Editing an antibody against a DUF3253 domain-containing protein

The target is a bacterial DUF3253 domain-containing protein: MSDAAIREAILAAAVARGADKSLCPSEVARALAPEDWRPLMGRVRREAIALAREGRIEVLRKGRPVDPGAEIRGVIRLRIRP

The starting antibody Fv, numbered sequentially along each chain: VH: QVQLQQSGADLVRPGASVKLSCTASGFSIRLYLMHWVKQRPEQGLEWIGRIDLILGSVKYAPKFQDKATLTADTSSNTAYLQLSSLTSEDTAVYYCGRADPLDSWGQGTTLTVSS VL: DIVMTQSQKLMSTSVGDRVSITCKASQIVNKKVAWYQQKPGQSPKPLIYLASLRHTGVPDRFTGSGSGTDFTLTINNVQSDDLADYFCLQYNSFPFTFGAGTKLELK

Modelled complex:
Amino acid sequence: MSDAAIREAILAAAVARGADKSLCPSEVARALAPEDWRPLMGRVRREAIALAREGRIEVLRKGRPVDPGAEIRGVIRLRIRP
Amino acid sequence: QVQLQQSGADLVRPGASVKLSCTASGFSIRLYLMHWVKQRPEQGLEWIGRIDLILGSVKYAPKFQDKATLTADTSSNTAYLQLSSLTSEDTAVYYCGRADPLDSWGQGTTLTVSS
Amino acid sequence: DIVMTQSQKLMSTSVGDRVSITCKASQIVNKKVAWYQQKPGQSPKPLIYLASLRHTGVPDRFTGSGSGTDFTLTINNVQSDDLADYFCLQYNSFPFTFGAGTKLELK
């Protein structure tokens, strides 16, 4: 599983969800490895934060976008940036 | 290795059109926002626009709205800048770049518009 | 359009000095500011993004700071290789706009 494949999966899931809603990173991990998704969670999180730093998506905490350059702790959700 | 290879220097007459190219290696232009920037000594760096191939949108700076057209060909992994109705004001170096903000730049293409 | 003002066009310095290059936005741009280094005949080289994050390969003597409208690129322990033009960019609002640049030269 390459980082490019993870990145593409994040973008595909975020686009499919639309700009009005958000998704959990586990939805991406489960789509990539349905039977063994938990080991991917760290990589999905890292690639999602990289995409947010590149302006492609938003990282959300408790329903609000957070600064992707800051340290992000806890549960996050993802949303395509229109 | 991420690289943006731009087309070579071009000398064109006023009134013509030109299409500049930017071929990417090490990444897919479909997955990254692609930009074009104009540079002249006295006017500095000017952002021309950005193309988003996932969302299908193109954004232009207002001064380039009627001058520039951004397109891309994912099969050749190449972004294009078309400039129309060329004048001496279009003589410049043109850069392509990827991502917000630009994290990789092409080497630049020198365009000279001269009669 | 948001104007990015680099009030100093030319700064003279010595190797080993600390210099600060400023950039002021005409409207709030949050942390969506980047800094680029450019040497004659070369394309711009990315230094800083999101006001304070260094791009890969950029030495830690380059630091970015600021939020809102006032931004600073600080170069500690200036090296002769750091002599270049430095540009800020705001990428918060369309159209994206560059500062006019600050040239750093030796005394």

All structures and effects here are computed predictions, and none has been confirmed by experiment.

Q: What do heavy Y32L in CDR-H1 and heavy R50K in CDR-H2 do together?

A: They bring a large predicted loss, and the mutant has no reliable placement on the target. Heavy Y32 only grazes target R7 and E54, and heavy R50 has no consistent contact, so the contacts don't explain it. The start remains the running best.

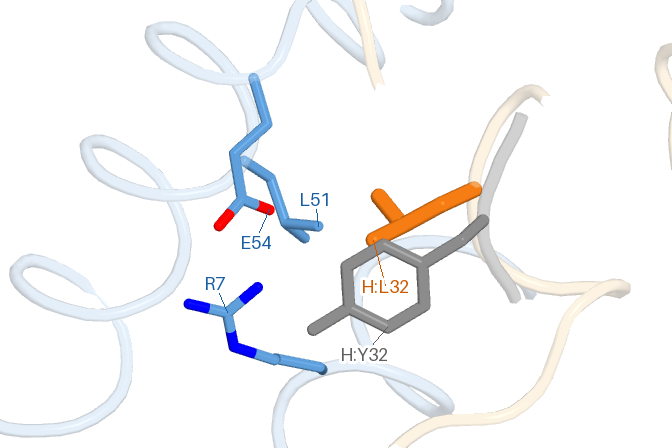
Heavy Y32L near target R7, L51 and E54, with the old side chain gray, the new one orange and target residues blue. In every panel, a dashed line is a polar contact in that particular model; the text goes by what most predictions agree on, which may be fewer bonds.

Q: How about heavy I54S in CDR-H2 with light L53S in CDR-L2?

A: Predicted binding is sharply reduced, leaving no dependable pose. Heavy I54 rests on target L11, and light L53 on target R53. Small, polar serine probably cannot replace that nonpolar surface, though either edit could be responsible.

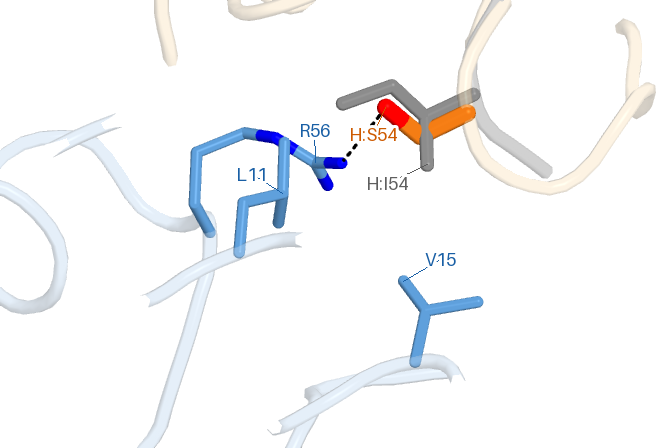
Heavy I54S beside target L11, V15 and R56.

Q: What follows from heavy L33D in CDR-H1 plus heavy L55R in CDR-H2?

A: This mutant is far less likely to bind, by the model, which cannot place it with confidence. The original leucines lie against target R56 and P82, respectively. Burying charges there may be costly, even with an acid near an arginine.

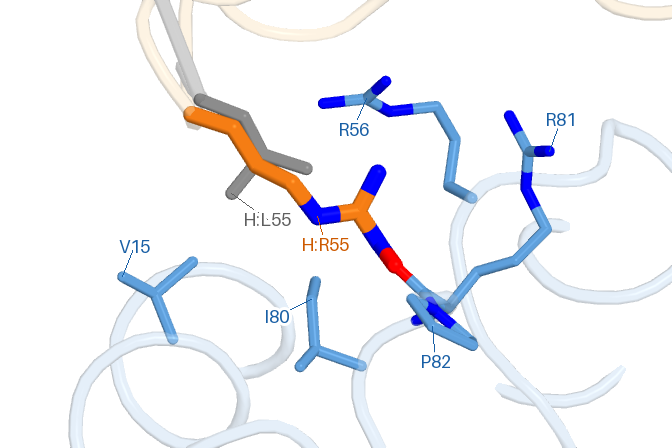
Heavy L55R with target V15, R56, I80, R81 and P82.

Q: And heavy I54L on its own?

A: It outperforms the start in silico and becomes the running best. Isoleucine touches target L11, while leucine also reaches V15 and R56. Moving the branch farther from the backbone seems to fit the side chain better to this nonpolar stretch of helix.

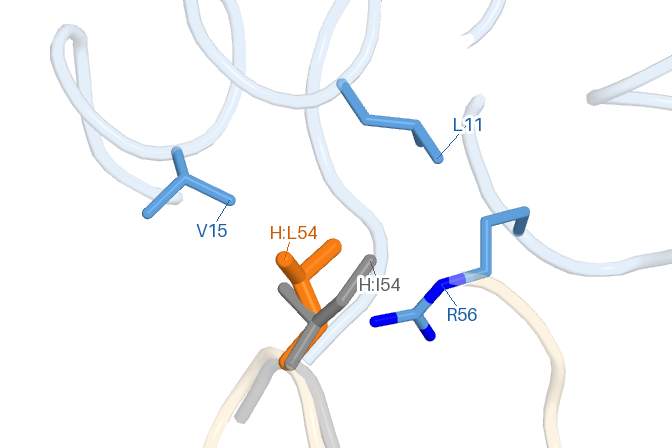
Heavy I54L facing target L11, V15 and R56.

Q: What does heavy D100F do in CDR-H3?

A: The predicted loss is large, and no convincing pose remains. Heavy D100 forms a backbone-to-backbone hydrogen bond with target E54. Phenylalanine has the same backbone atoms, so its bulky ring may be what disturbs this polar spot.

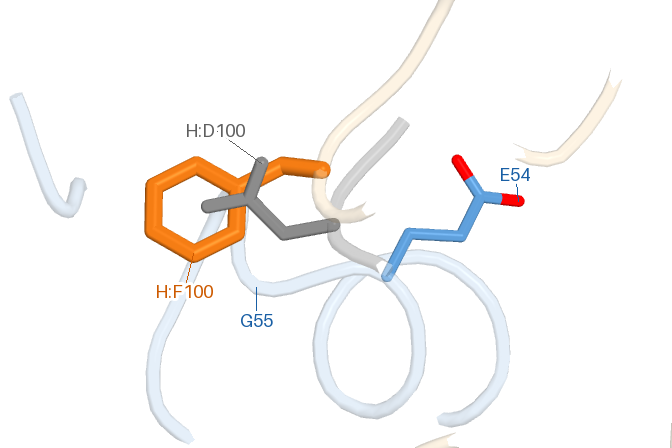
Heavy D100F next to target E54 and G55.

Q: What about light K32R in CDR-L1?

A: Predicted binding is essentially unchanged, and the edit is not kept. Lysine and arginine both hold a positive charge close to target R81, so any repulsion presumably persists.

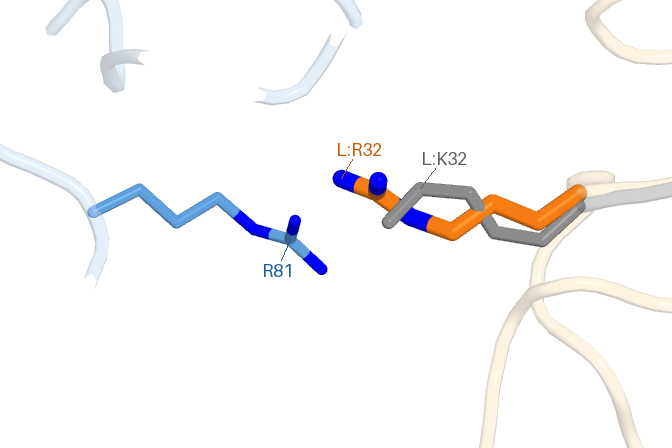
Light K32R and target R81.

Q: How does heavy L55Y fare alongside heavy A99K in CDR-H3?

A: The mutant roughly ties the running best in silico and is set aside. Tyrosine keeps leucine's contacts with target I80 and P82 and adds A19. Lysine forms a salt bridge with target E54, which alanine only brushed. Heavy Y32 gains target R7, and heavy D103 no longer sits near the like-charged E54, but heavy L54 loses target R56. These effects may offset each other.

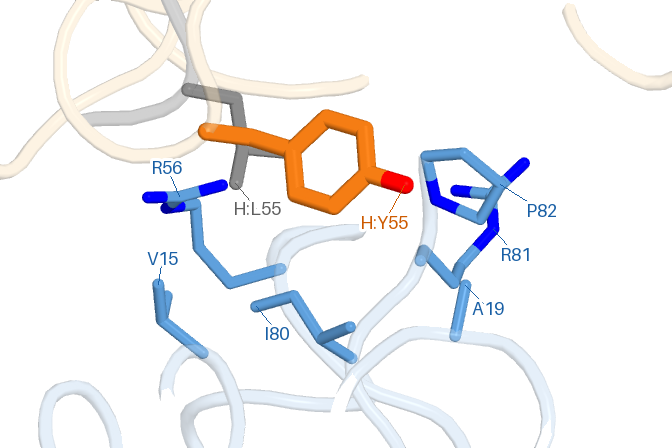
Heavy L55Y among target V15, A19, R56, I80, R81 and P82.

Q: What happens with heavy D100E and P101Q, neighbours in CDR-H3?

A: Predicted binding is improved, and both edits join the running best. Position 100 trades its backbone hydrogen bond to target E54 for a salt bridge with target R81. Glutamine leans on E54, where proline had no stable contact. Glutamate's reach or a more flexible loop could explain the gain.

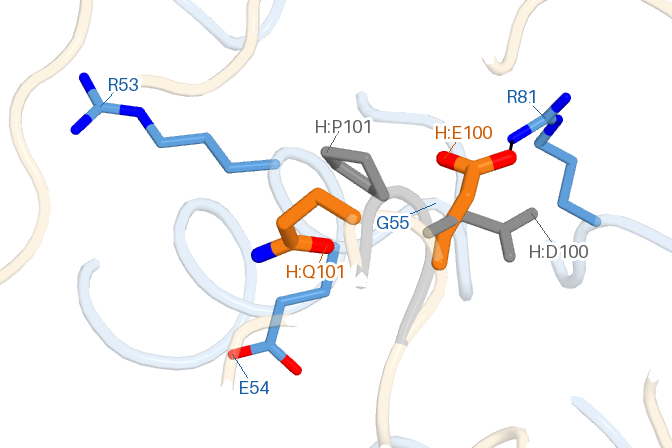
Heavy D100E and P101Q with target R53, E54, G55 and R81.

Q: What does heavy L55Y do alone in this background?

A: It underperforms badly in silico. Tyrosine meets target P82 just as leucine does, but the salt bridge from heavy E100 to target R81 disappears. The larger ring may shift the fit. Its earlier neutral showing came with a different CDR-H3, so context seems to matter.

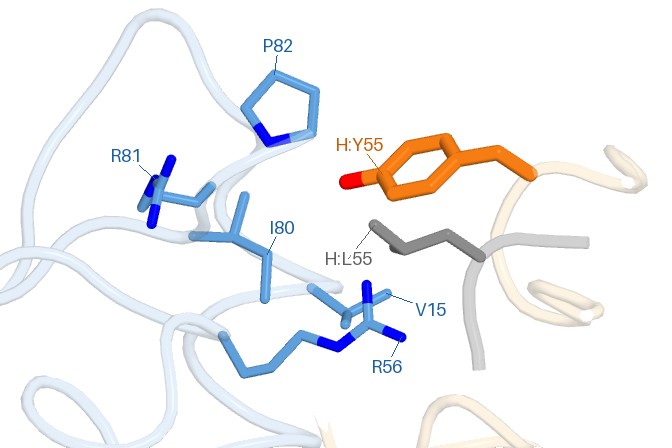
Heavy L55Y near target V15, R56, I80, R81 and P82.

Q: What comes of heavy L33W with heavy D52T in CDR-H2?

A: A steep predicted loss follows, with no trustworthy pose. Both original residues engage target R56, the leucine by packing and the aspartate by a salt bridge. Tryptophan may crowd the arginine, and threonine cannot balance its charge.

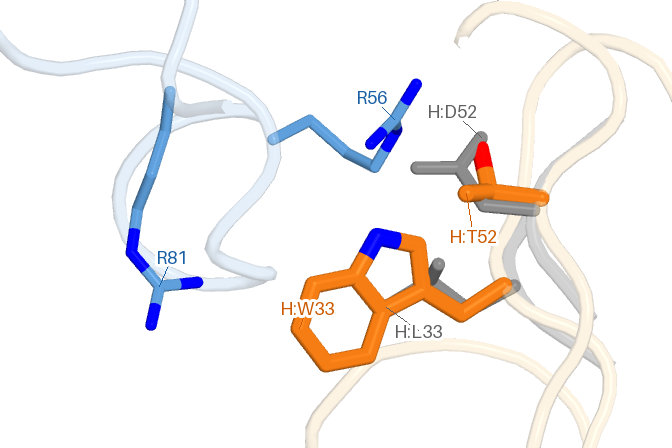
Heavy L33W and D52T by target R56 and R81.

Q: How do heavy E100K and Q101D work out?

A: By the model, the mutant is much less likely to bind, and its position is unresolved. Lysine replaces the acid paired with target R81, while aspartate puts a negative charge where glutamine touched target E54. Both could face like charges, and this pair cannot show which matters more.

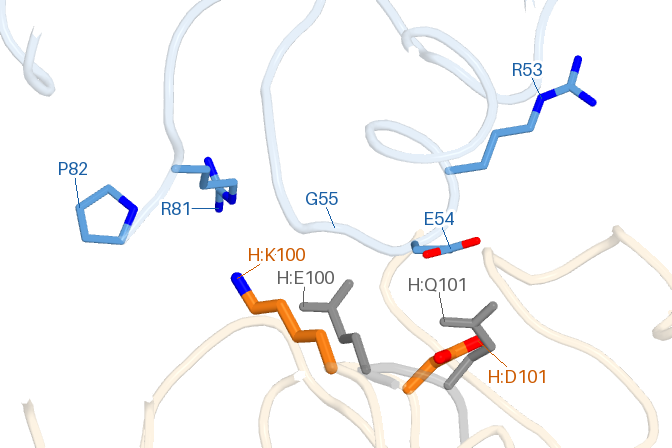
Heavy E100K and Q101D around target R53, E54, G55, R81 and P82.

Q: What is the effect of light L50I in CDR-L2?

A: There is little predicted change, so leucine stays. Isoleucine keeps the contact with target R53 and adds G69. Heavy L31 gains a backbone hydrogen bond to target R56 and heavy E100 meets target G55, while heavy Q101 leaves target E54. Either nonpolar shape appears acceptable.

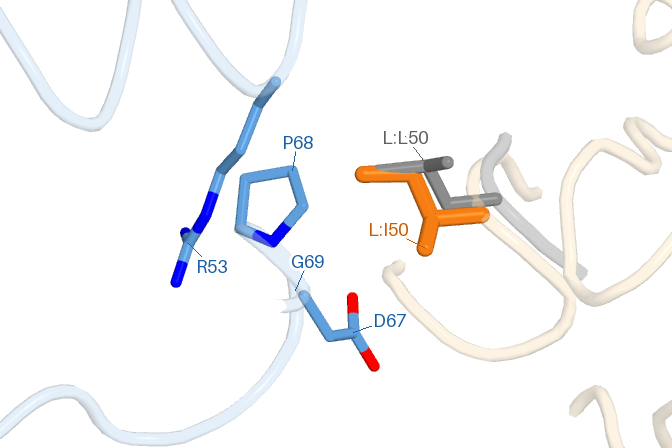
Light L50I beside target R53, D67, P68 and G69.

Q: What about heavy E100S with Q101P?

A: Predicted binding is reduced. Serine gives up the salt bridge to target R81 and merely skims R53, E54 and G55, while proline loses glutamine's contact with E54. Light Y49 newly touches target R53, but that apparently cannot make up for a less engaged CDR-H3.

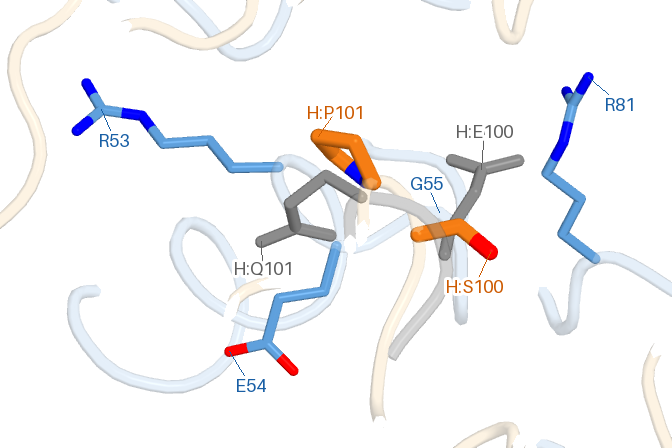
Heavy E100S and Q101P with target R53, E54, G55 and R81.

Q: How does heavy E100D combine with light K31R in CDR-L1?

A: The mutant performs about level in silico and is not adopted. Aspartate keeps the salt bridge to target R81, regains the backbone hydrogen bond to E54, and lies against E54 and G55. Arginine preserves lysine's salt bridge with target D67. Heavy L31, Y32 and L33 pick up target R7, E54 and G55, respectively, yet the extra contacts yield no clear benefit.

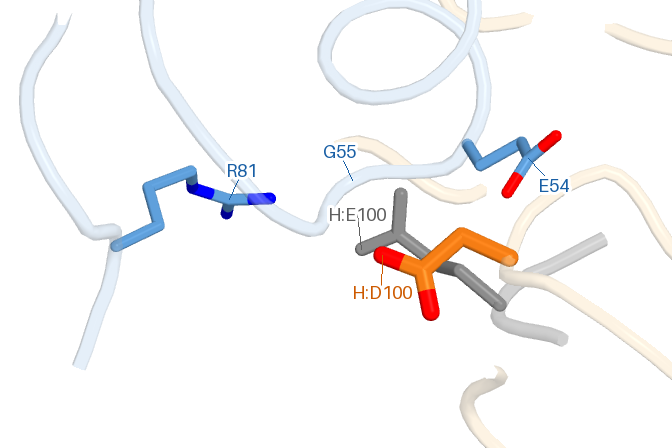
Heavy E100D near target E54, G55 and R81.

Q: What does heavy L55I do?

A: It gives a predicted loss. Leucine sits against target P82, whereas isoleucine finds no lasting contact, and heavy Q101 also loses target E54. As at heavy 54, branching close to the backbone seems the poorer fit.

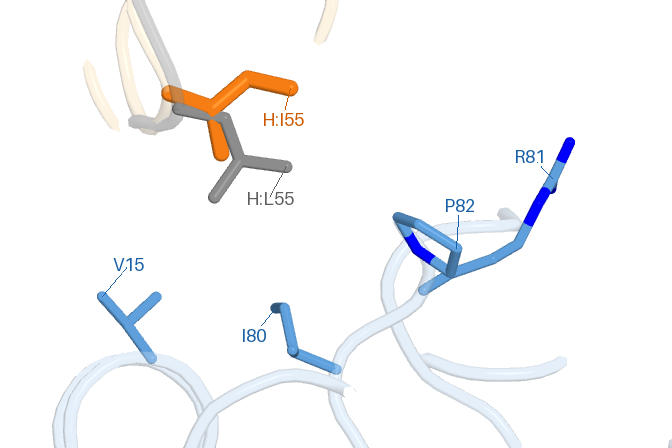
Heavy L55I with target V15, I80, R81 and P82.

Q: And heavy L31N in CDR-H1 with heavy D52G?

A: Predicted binding is greatly reduced, and the pose becomes uncertain. Heavy L31 covers target E8 and L11, a role that polar asparagine may fill poorly. Glycine removes the salt bridge to target R56. Heavy D52 has now been lost in two mutants that fare badly, though never alone.

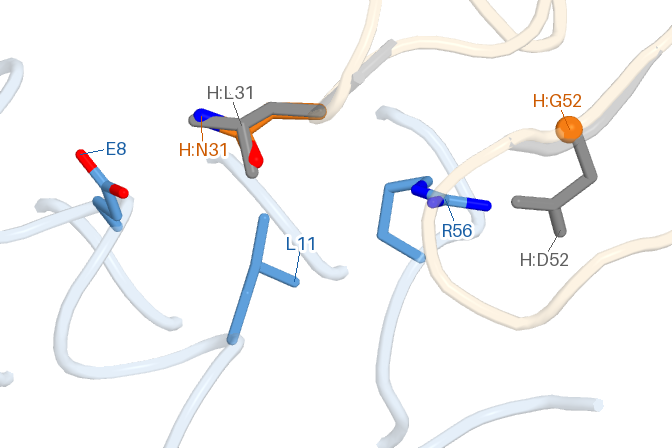
Heavy L31N and D52G, laid onto the earlier design's pose, with target E8, L11 and R56.

Q: What happens when heavy E100K is paired with light K32R?

A: The result is a predicted gain, and both edits are kept. Heavy K100 gives up the salt bridge to target R81, but lies on G55 and hydrogen-bonds to the backbone of R81 and P82. Light R32 now packs against R81, although both new residues share its charge. Heavy L55 gains target V15, light K31 packs on target D67, light Y49 meets target R53, and heavy D103 is no longer near target E54. Heavy L31 loses target L11, and heavy L54 loses target R56.

Backbone bonding and packing may outweigh the repulsion. The earlier loss with heavy K100 may therefore reflect its partner D101, or the absence of light R32, which was neutral alone.

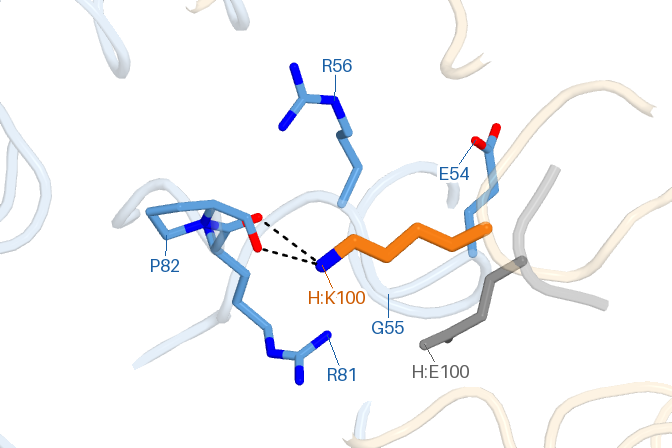
Heavy E100K among target E54, G55, R56, R81 and P82.

This mutant is the best overall. It carries heavy I54L, D100K and P101Q and light K32R, and it far outperforms the start in silico, with a confidently predicted interface.

Its sequence is: VH: QVQLQQSGADLVRPGASVKLSCTASGFSIRLYLMHWVKQRPEQGLEWIGRIDLLLGSVKYAPKFQDKATLTADTSSNTAYLQLSSLTSEDTAVYYCGRAKQLDSWGQGTTLTVSS VL: DIVMTQSQKLMSTSVGDRVSITCKASQIVNKRVAWYQQKPGQSPKPLIYLASLRHTGVPDRFTGSGSGTDFTLTINNVQSDDLADYFCLQYNSFPFTFGAGTKLELK

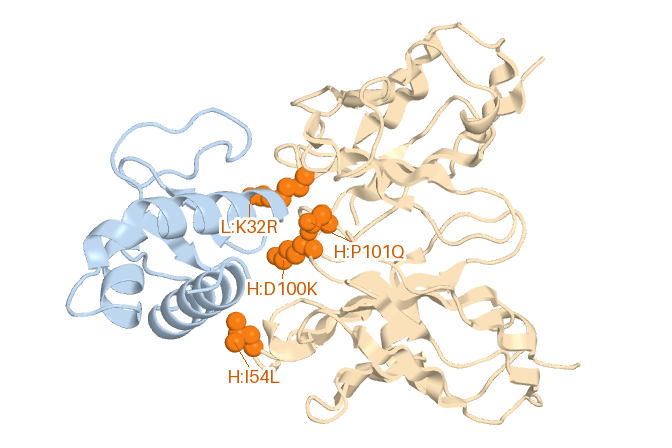
The final complex, with the target pale blue, the binder pale orange and side chains that differ from the start as orange spheres.

So what does this target want? The predictions favor leucines at heavy 54 and 55, covering target L11, V15 and P82, with isoleucine poorer at both. They also favor keeping heavy L33 and the acidic D52 against target R56, heavy L31 against target E8, and heavy Y32 against target R7, though the evidence there comes from paired edits. Salt bridges join heavy R30 to target E8 and light K31 to target D67. Nonpolar side chains at light 50 and 53 cover target R53, helped by framework residue light Y49.

In CDR-H3, the predictions favor neutral, polar glutamine at heavy 101 beside target E54, and a charged side chain at heavy 100 that engages the target loop around R81. An acid can pair with that arginine, while lysine, accompanied by light R32, reaches the loop's backbone. They disfavor phenylalanine at heavy 100 and, in the improved background, tyrosine at heavy 55. Mutants that remove heavy D52, place an acid at heavy 101, or swap nonpolar contact residues for polar ones also fare poorly in silico.